# A nanobody against Pseudomonas HslU

The starting design is a 124-residue nanobody that rests all three CDR loops on a largely helical surface. Its target is a Pseudomonas sequence annotated as HslU, the ATP-binding subunit of the Hsl protease. Structures and binding changes alike come from computer predictions, not laboratory measurements.

Target sequence: MSKIASPVSQARDSYELVGRRIQRLIAAPGVQKVQVVTVARNDDESPEAWQQVLQEIEDTSGVRMERLESGAVRIGWREYCEA

Starting nanobody: QVKLEESGGGSVQTGGSLRLTCAASGRTSSTRLMGWFRQAPGKEREFVSGINWRWSYTGYADSVKGRFTISRDNAKNTVDLQMNSLKPEDTAIYYCAASSNILAMLNPEFYQYWGQGTQVTVSS

A model of the two together, with the target as the first chain:
Amino acid sequence: MSKIASPVSQARDSYELVGRRIQRLIAAPGVQKVQVVTVARNDDESPEAWQQVLQEIEDTSGVRMERLESGAVRIGWREYCEA
Amino acid sequence: QVKLEESGGGSVQTGGSLRLTCAASGRTSSTRLMGWFRQAPGKEREFVSGINWRWSYTGYADSVKGRFTISRDNAKNTVDLQMNSLKPEDTAIYYCAASSNILAMLNPEFYQYWGQGTQVTVSS
Repeated sequence: MSKIASPVSQARDSYELVGRRIQRLIAAPGVQKVQVVTVARNDDESPEAWQQVLQEIEDTSGVRMERLESGAVRIGWREYCEA
Repeated sequence: QVKLEESGGGSVQTGGSLRLTCAASGRTSSTRLMGWFRQAPGKEREFVSGINWRWSYTGYADSVKGRFTISRDNAKNTVDLQMNSLKPEDTAIYYCAASSNILAMLNPEFYQYWGQGTQVTVSS
């Protein structure tokens, strides 16, 4: 791999960037206590990457996801949703 | 299912280093989060470090930040915790844990798989 990060920087792995940002928000101690967070796509994030990350979160067992009118998404995992 | 086995624990003096390894076997492709927790006698199990390898995210408890480094070897299905500048307060049983729940980074109750634990003792 080149020592310059041109392939990674130039491509800007949109999927990983969105995933890392969401993971950081979820991992915040306050969020971990209440087990709910509201997130929105940043303007500089690929809509396709955003949807892929949301789909993976929604496929996680025990997750409830709610689309808000603002376009934000509320993600909850407290007590696992009953099927 | 997934099996986890820790190794690398032991006794060192203050300022020393240890490297813990967690080897995962079984149906590991769905366990996207792996992490290390520790428990000292009389205390609750606490988060030390975690890795979401799919998103290349690593997280650390404030008490170990800058001293510990978590890394993953995808080919071997191992996760290592390099522990430098060890202090007596780092003495604990260290547990490897894994979860398919990407929301579980800091919270032990959401990790489905656990190793048996390895003792780390740091003497003055």

Numbering runs sequentially along each chain, without an antibody scheme, and all mutations are in the binder.

In CDR2, Trp55 lies against target Tyr15, Gly19, Gln23, Val53 and Ile57, while Tyr57 covers target Arg20, Gln23 and Arg24. CDR3 sets Leu103 on a hydrophobic patch formed by target Ile26, Val63 and Trp77. In CDR1, Arg32 makes a salt bridge with target Glu56.

## Trial 1: R32H, N52H, W55Y, L106I

Besides Arg32 and Trp55, this trial replaces Asn52, which hydrogen-bonds to target Gln23, and Leu106, which rests on target Gln32. Judged against the running best, here the starting design, the variant's predicted hold is far looser. No reliable placement emerges, so lost charge pairing and a smaller ring at position 55 are only possible causes.

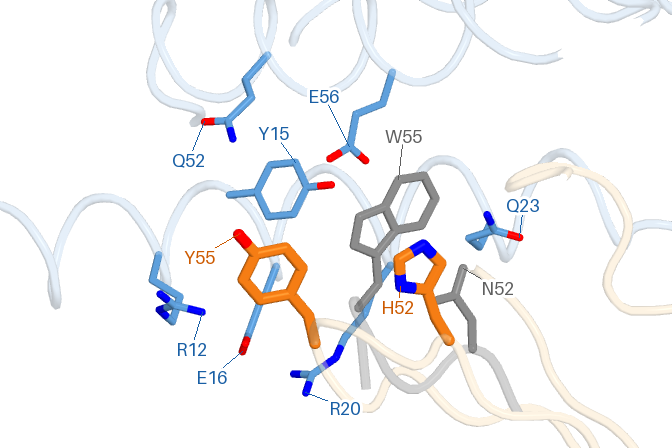
W55Y and N52H near target Tyr15, Gln23 and Glu56, with old side chains gray, new ones orange and target residues blue. Here and below, any dashes link polar atoms that lie close in one sampled model; a bond that most other predictions lack is treated as absent in the text.

## Trial 2: R54Y, Y57R, L103I, F110T

Arg54 grazes target Tyr15, Glu16 and Glu56, and Phe110 lies on target Gln35, Trp77 and Tyr80. Tyr57 and Leu103 change with them. With these mutations included, the binder is expected to underperform the running best by a wide margin. Its position is uncertain, though Arg57 might be repelled by target Arg20 and Arg24.

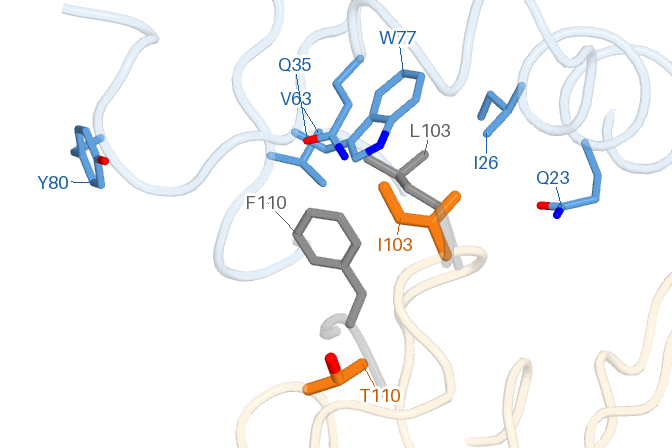
L103I and F110T near target Ile26, Val63, Trp77 and Tyr80.

## Trial 3: R54N, S56G, L106P

Ser56 hydrogen-bonds to target Glu16, Arg54 makes only glancing contact, and Leu106 meets target Gln32. If tested, this variant is predicted to come out about level with the running best, which stays. The serine's bond disappears and Pro106 finds no steady partner, suggesting that the old contacts are dispensable.

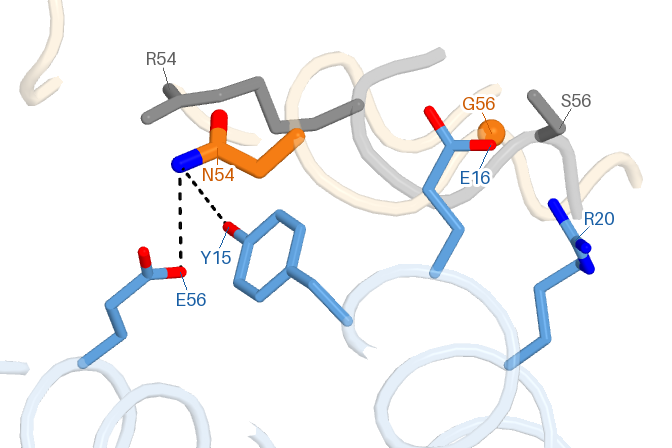
R54N and S56G near target Tyr15, Glu16, Arg20 and Glu56.

## Trial 4: L33I, R54N, F110Y

Leu33 has no steady contact and Arg54 little, whereas Phe110 spans target Gln35, Trp77 and Tyr80. These mutations make predicted binding weaker. Tyr110 hydrogen-bonds to target Gln35 but leaves target Tyr80, and Asn54 gains a backbone hydrogen bond to target Arg12. New hydrogen bonds need not help, since polar groups give up water to form them.

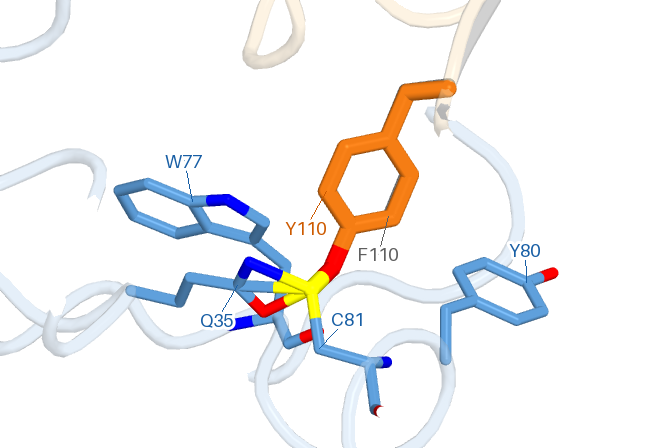
F110Y near target Gln35, Trp77 and Tyr80.

## Trial 5: R54K, Y57E, S100L

Tyr57 covers the helix around target Gln23, Ser100 brushes target Thr60, and Arg54 is peripheral. Next to the running best, the variant is predicted to bind far worse. It cannot be placed with confidence. Glutamate might seem suited to the nearby target arginines, but may be a poor substitute for a broad ring.

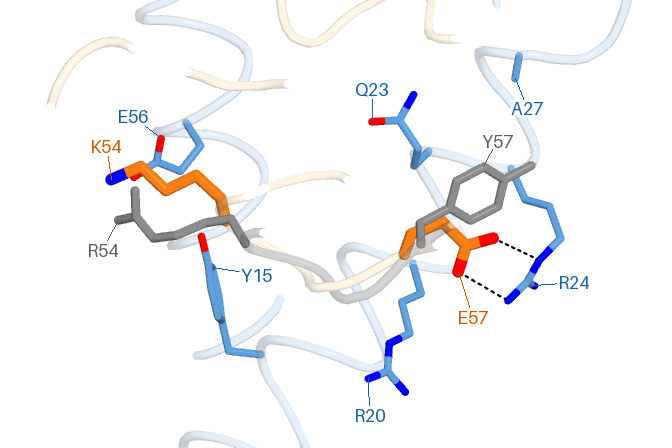
Y57E and R54K near target Arg20, Arg24 and Glu56.

## Trial 6: L33I, S56G, T58I, A104K

Of these residues, only Ser56 has a steady partner, target Glu16. The modelled hold is neither firmer nor looser than that of the running best, which is retained. Lys104 reaches target Gln35 and Trp77, while binder Met105, Leu106 and Phe110 each lose some packing. Gains and losses may cancel.

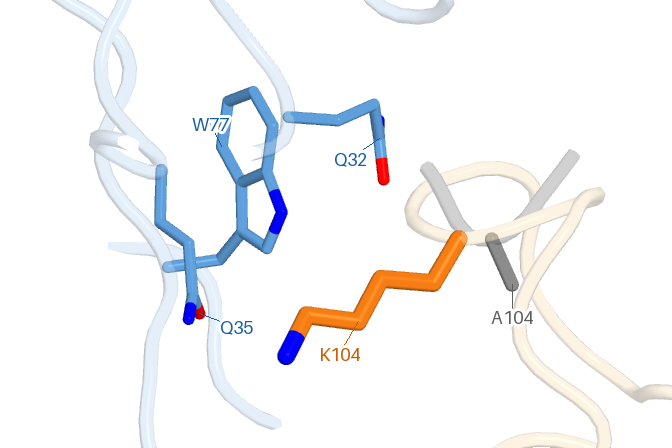
A104K near target Gln32, Gln35 and Trp77.

## Trial 7: R32W, N52S, Y57F

Arg32 pairs with target Glu56, while Asn52 and Tyr57 both engage target Gln23. Carrying these mutations, the binder is expected to underperform the running best. Ser52 keeps the hydrogen bond, Phe57 shifts from target Arg20 toward Ala27, and Trp32 only skims the surface. The missing salt bridge is one plausible cost.

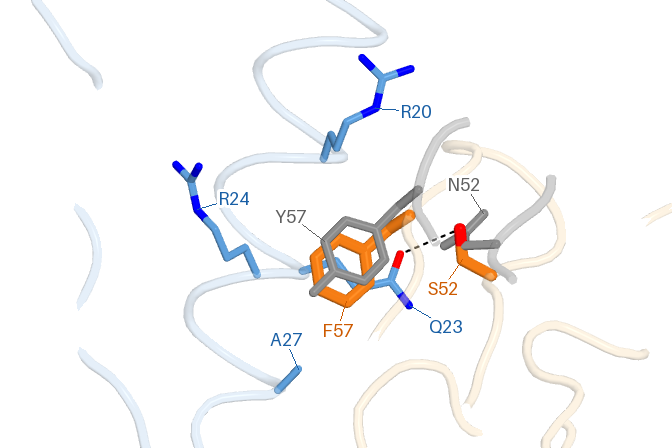
Y57F and N52S near target Arg20, Gln23, Arg24 and Ala27.

## Trial 8: S100R, L106F, F110E

Ser100 brushes target Thr60, Leu106 meets target Gln32, and Phe110 lies by target Trp77. In a test, the variant is expected to finish roughly level with the running best, so it is not kept. Phe106 settles on target Ala27 and Glu110 on target Arg78. Added packing by binder Arg54 and Ile102 may offset the lost ring at position 110.

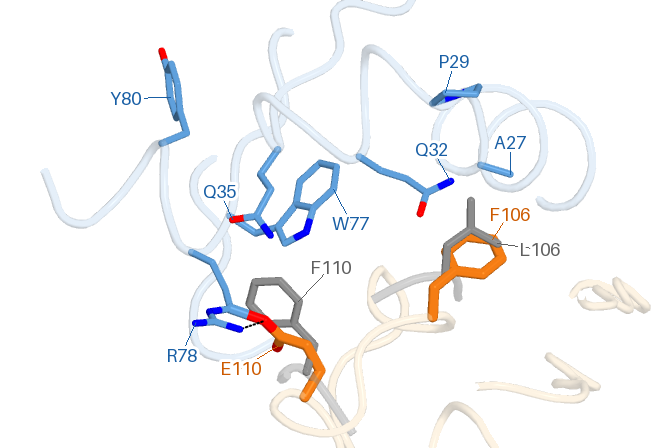
F110E and L106F near target Ala27, Gln32, Trp77 and Arg78.

## Trial 9: R54K, L106Y, F110V

Leu106, on target Gln32, grows; Phe110, on target Trp77, shrinks; and lightly engaged Arg54 keeps its charge. Together the mutations weaken computed binding. No dependable arrangement is found, so contacts cannot explain the loss.

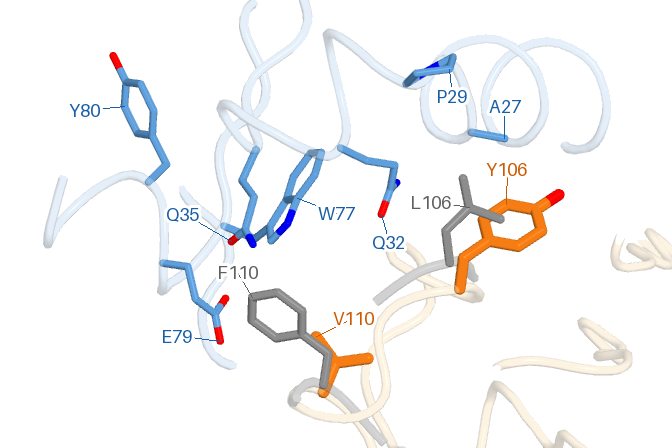
L106Y and F110V near target Gln32, Gln35, Trp77 and Tyr80.

## Trial 10: N52L, R54F, M105Y, F110W

Asn52 bonds to target Gln23, and Met105 lies across target Gln23 and Ala27. Peripheral Arg54 also changes, as does Phe110 beside target Trp77. Compared with the running best, this variant is modelled to bind worse. Its placement is unresolved, leaving crowding by the added rings as a guess.

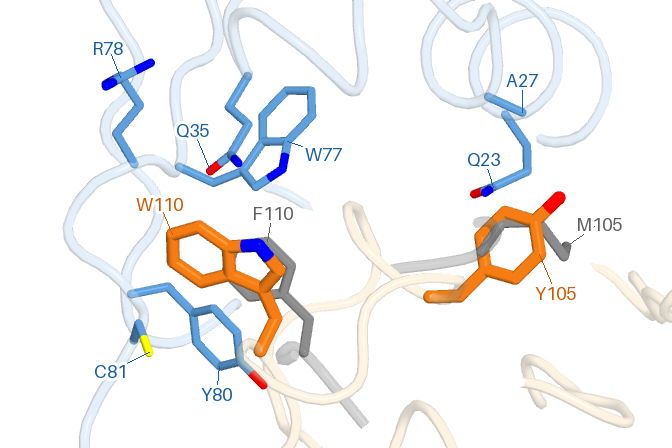
F110W and M105Y near target Gln23, Ala27, Trp77 and Tyr80.

## Trial 11: M34V, L106G, P108Q

Leu106 touches target Gln32, while Met34 and Pro108 have no lasting contact. Against the running best, the predicted grip is looser. Gly106 merely grazes target Gln32, and the other two remain unengaged. Adding glycine and removing proline may make CDR3 too flexible, though Val34 could also disturb the nanobody's own packing.

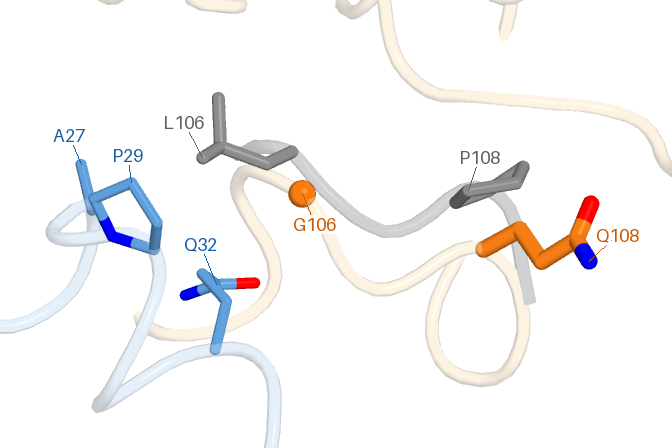
L106G and P108Q near target Ala27, Pro29 and Gln32.

## Trial 12: L33N, W55Y, Y57N

Trp55 and Tyr57 both press against the helix carrying target Gln23, and Leu33 has no steady partner. As long as this set is included, the binder is predicted to fall far short of the running best. No convincing complex results, perhaps because CDR2 has lost too much aromatic surface.

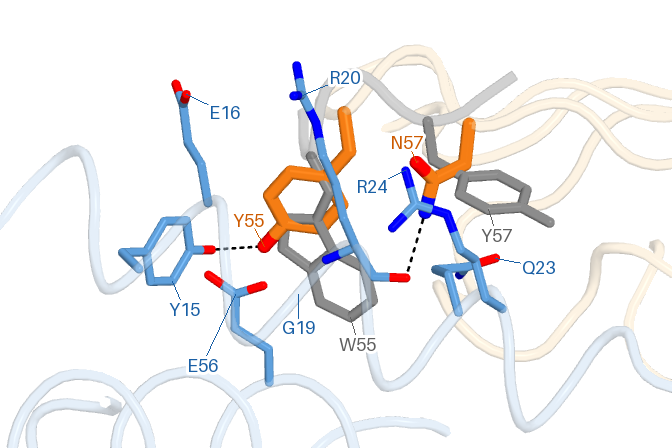
W55Y and Y57N near target Tyr15, Gly19, Arg20 and Gln23.

## Trial 13: Y57F, I102F, L103F, F110S

Ile102 makes a backbone hydrogen bond to target Gln23, which Tyr57 also touches. Leu103 and Phe110 share target Trp77. If tested, the variant is expected to land far behind the running best. Its contacts are uncertain, but adjacent phenylalanines may overfill the space at the hydrophobic patch.

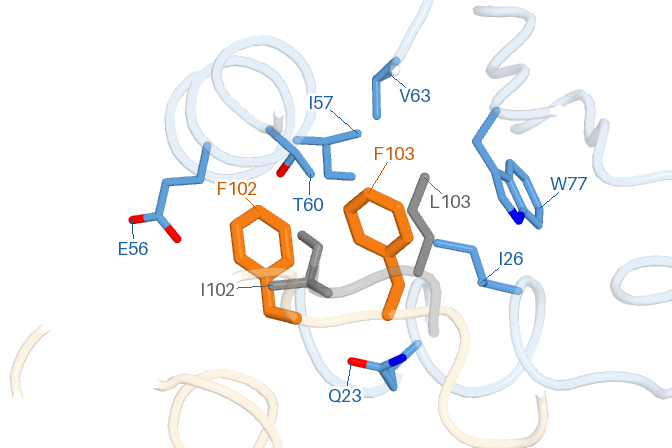
L103F and I102F, superimposed on the earlier design's position, near target Ile26, Ile57, Val63 and Trp77.

## Trial 14: R32E, N52D, N101F

Arg32 pairs with target Glu56, and Asn52 with target Gln23. Asn101 rests on target Thr60 and hydrogen-bonds to target Tyr80. The mutations make predicted binding much weaker. There is no trustworthy geometry to inspect, but reversing the charge at position 32 could turn attraction into repulsion.

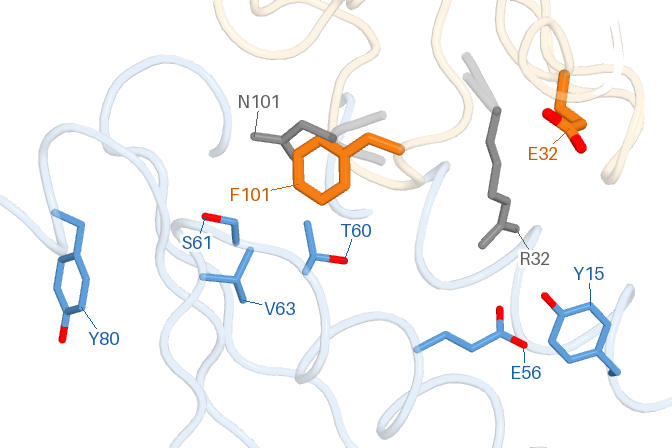
N101F and R32E near target Glu56, Thr60 and Tyr80.

## Trial 15: L103I, L106P, Q112E

Leu103 occupies the hydrophobic patch, with a backbone hydrogen bond to target Gln32. Leu106 touches that same glutamine, and Gln112 has no steady contact. Next to the running best, the variant is predicted to bind far better, and all three mutations are carried forward.

Ile103 sits on target Val63 and Trp77, Pro106 meets target Ala27 and Gln32, and Glu112 stays unengaged. Trp55 gains a hydrogen bond to target Glu56, and Asn101 one to the backbone of target Ser61. Isoleucine and proline both restrict the backbone and may shape CDR3 together. Each appeared earlier without a gain (trials 2 and 3), so context seems to matter, and Q112E may also contribute.

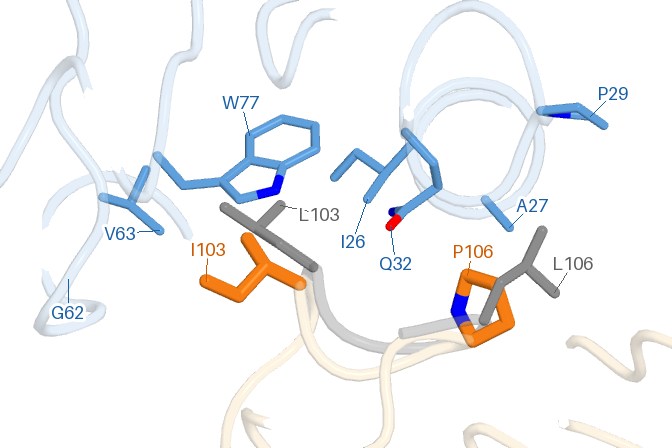
L103I and L106P near target Ala27, Gln32, Val63 and Trp77.

## Trial 16: S56G, S100L, A104L

In the new running best, Ser56 bonds to target Glu16, while Ser100 and Ala104 lack steady partners. Judged against that design, the variant's computed hold is firmer, and it becomes the running best.

Leu104 makes a backbone hydrogen bond to target Gln23, which loses its bond to binder Asn52. Met105 now reaches target Ile26 and Trp77. Gly56 only brushes target Arg20 and Leu100 stays free, so the gain may reflect better seating of CDR3 on the hydrophobic patch.

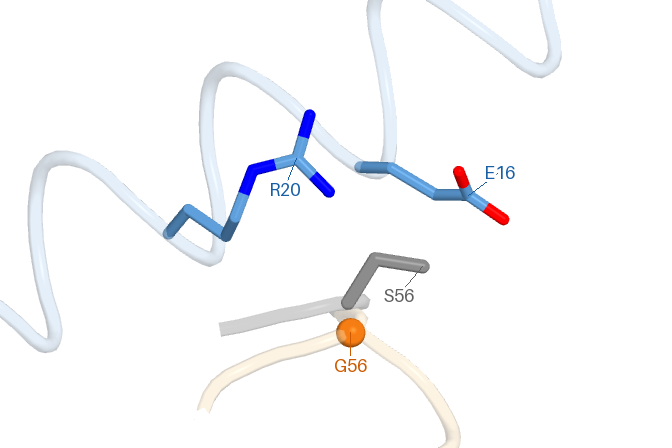
S56G near target Glu16 and Arg20.

## Trial 17: L33I, W53L, R54N, N101G

Arg54 now hydrogen-bonds to target Tyr15 and forms a salt bridge with target Glu56. Asn101 engages target Thr60 and Ser61, while Leu33 and Trp53 make no lasting contact. With these mutations, the binder is expected to outbind the running best, and all four are kept.

Asn54 packs against and bonds to target Tyr15, adding a backbone hydrogen bond to target Arg12, which Leu53 grazes. Gly101 makes little contact, but neighbouring Ile102 gains a backbone hydrogen bond to target Thr60. Smaller side chains may let both loops fit more closely.

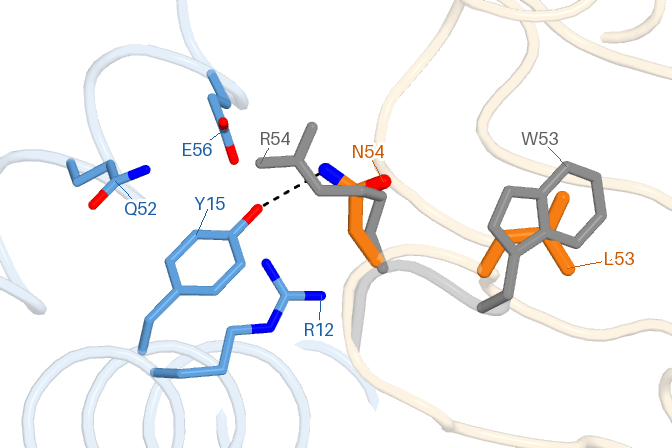
R54N and W53L near target Arg12, Tyr15 and Glu56.

## Trial 18: Y57V, I103V, N107K, E109I

Tyr57 now covers target Gln23 and Arg24, and Ile103 contacts target Ile26 and Ile57. Asn107 and Glu109 lie against target Arg78, with Glu109 forming a salt bridge. If tested, this variant is predicted to trail the running best by a long way.

Val103 keeps its partners, and Val57 trades target Arg24 for Arg20. Lys107, Ile109 and Phe110 all lose target Arg78. Removing a negative charge and adding a positive one beside that arginine probably hurts, as may the loss of the tyrosine ring.

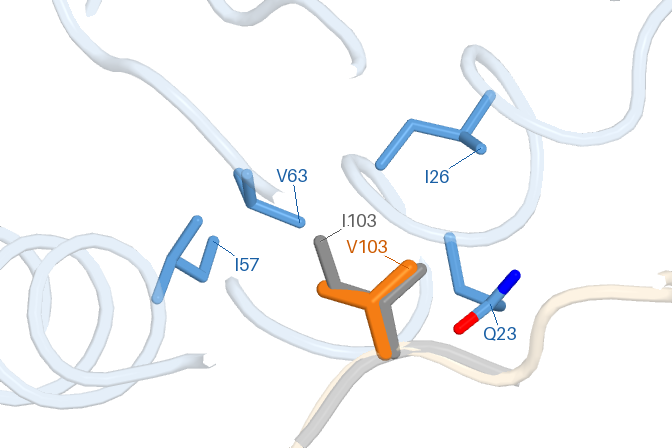
I103V near target Ile26, Ile57 and Val63.

## Trial 19: W55F, Y57H, I103L

Trp55 reaches from target Tyr15 across to target Val53 and Ile57. Tyr57 covers target Gln23 and Arg24, and Ile103 meets target Ile26 and Ile57. These mutations make modelled binding weaker, and the running best stands.

Phe55 lacks the indole NH, makes no hydrogen bond to target Tyr15, and falls short of target Val53 and Ile57. His57 keeps only target Gln23. Since Leu103 retains its packing, the smaller rings are the likelier cause.

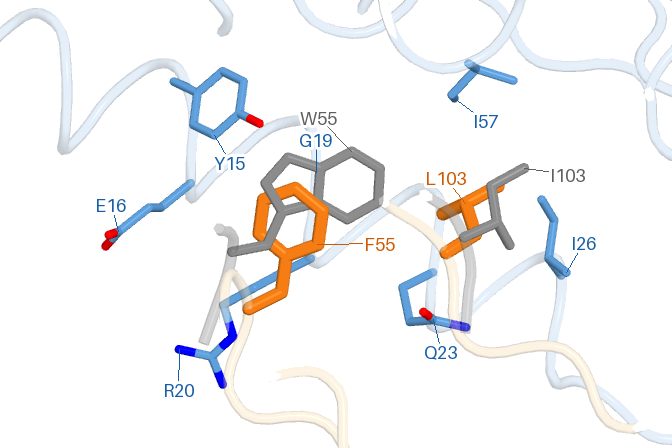
W55F and I103L near target Tyr15, Gln23, Ile26 and Ile57.

## The final design

The best design overall comes from trial 17 and carries L33I, W53L, R54N, S56G, S100L, N101G, L103I, A104L, L106P and Q112E. It is predicted to bind far better than the start, with a confidently modelled interface.

Final sequence: QVKLEESGGGSVQTGGSLRLTCAASGRTSSTRIMGWFRQAPGKEREFVSGINLNWGYTGYADSVKGRFTISRDNAKNTVDLQMNSLKPEDTAIYYCAASLGIILMPNPEFYEYWGQGTQVTVSS

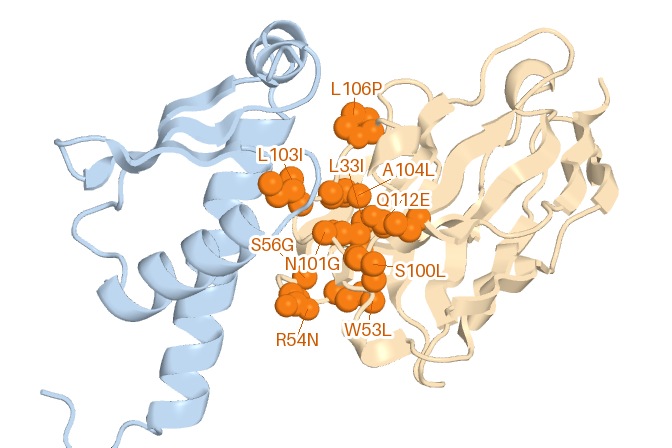
The whole final complex, with the target pale blue, the binder pale orange and side chains that differ from the start as orange spheres.

## What this target wants from a binder

Every trial combines mutations, so preferences at single positions are inferences. In CDR2, the predictions favor tryptophan at 55, large enough to bridge target Tyr15, Val53 and Ile57, and tyrosine at 57, lying over target Gln23 and Arg24. Every variant replacing either fares worse. Smaller neighbours, Asn54 and Gly56, fit alongside them.

In CDR3, the predictions favor a nonaromatic, hydrophobic run of Ile102, Ile103, Leu104 and Met105, framed by Gly101 and Pro106. This stretch covers target Ile26, Ile57 and Trp77 and makes backbone hydrogen bonds to target Gln23 and Thr60. Beyond it, Asn107, acidic Glu109 and Phe110 gather around target Arg78.

The predictions argue against shrinking the rings at binder positions 55 and 57, putting aromatics at both 102 and 103, or making the region facing target Arg78 more positive. Binder Arg32 and Asn52 are also safest left alone, since every combination altering them weakens predicted binding.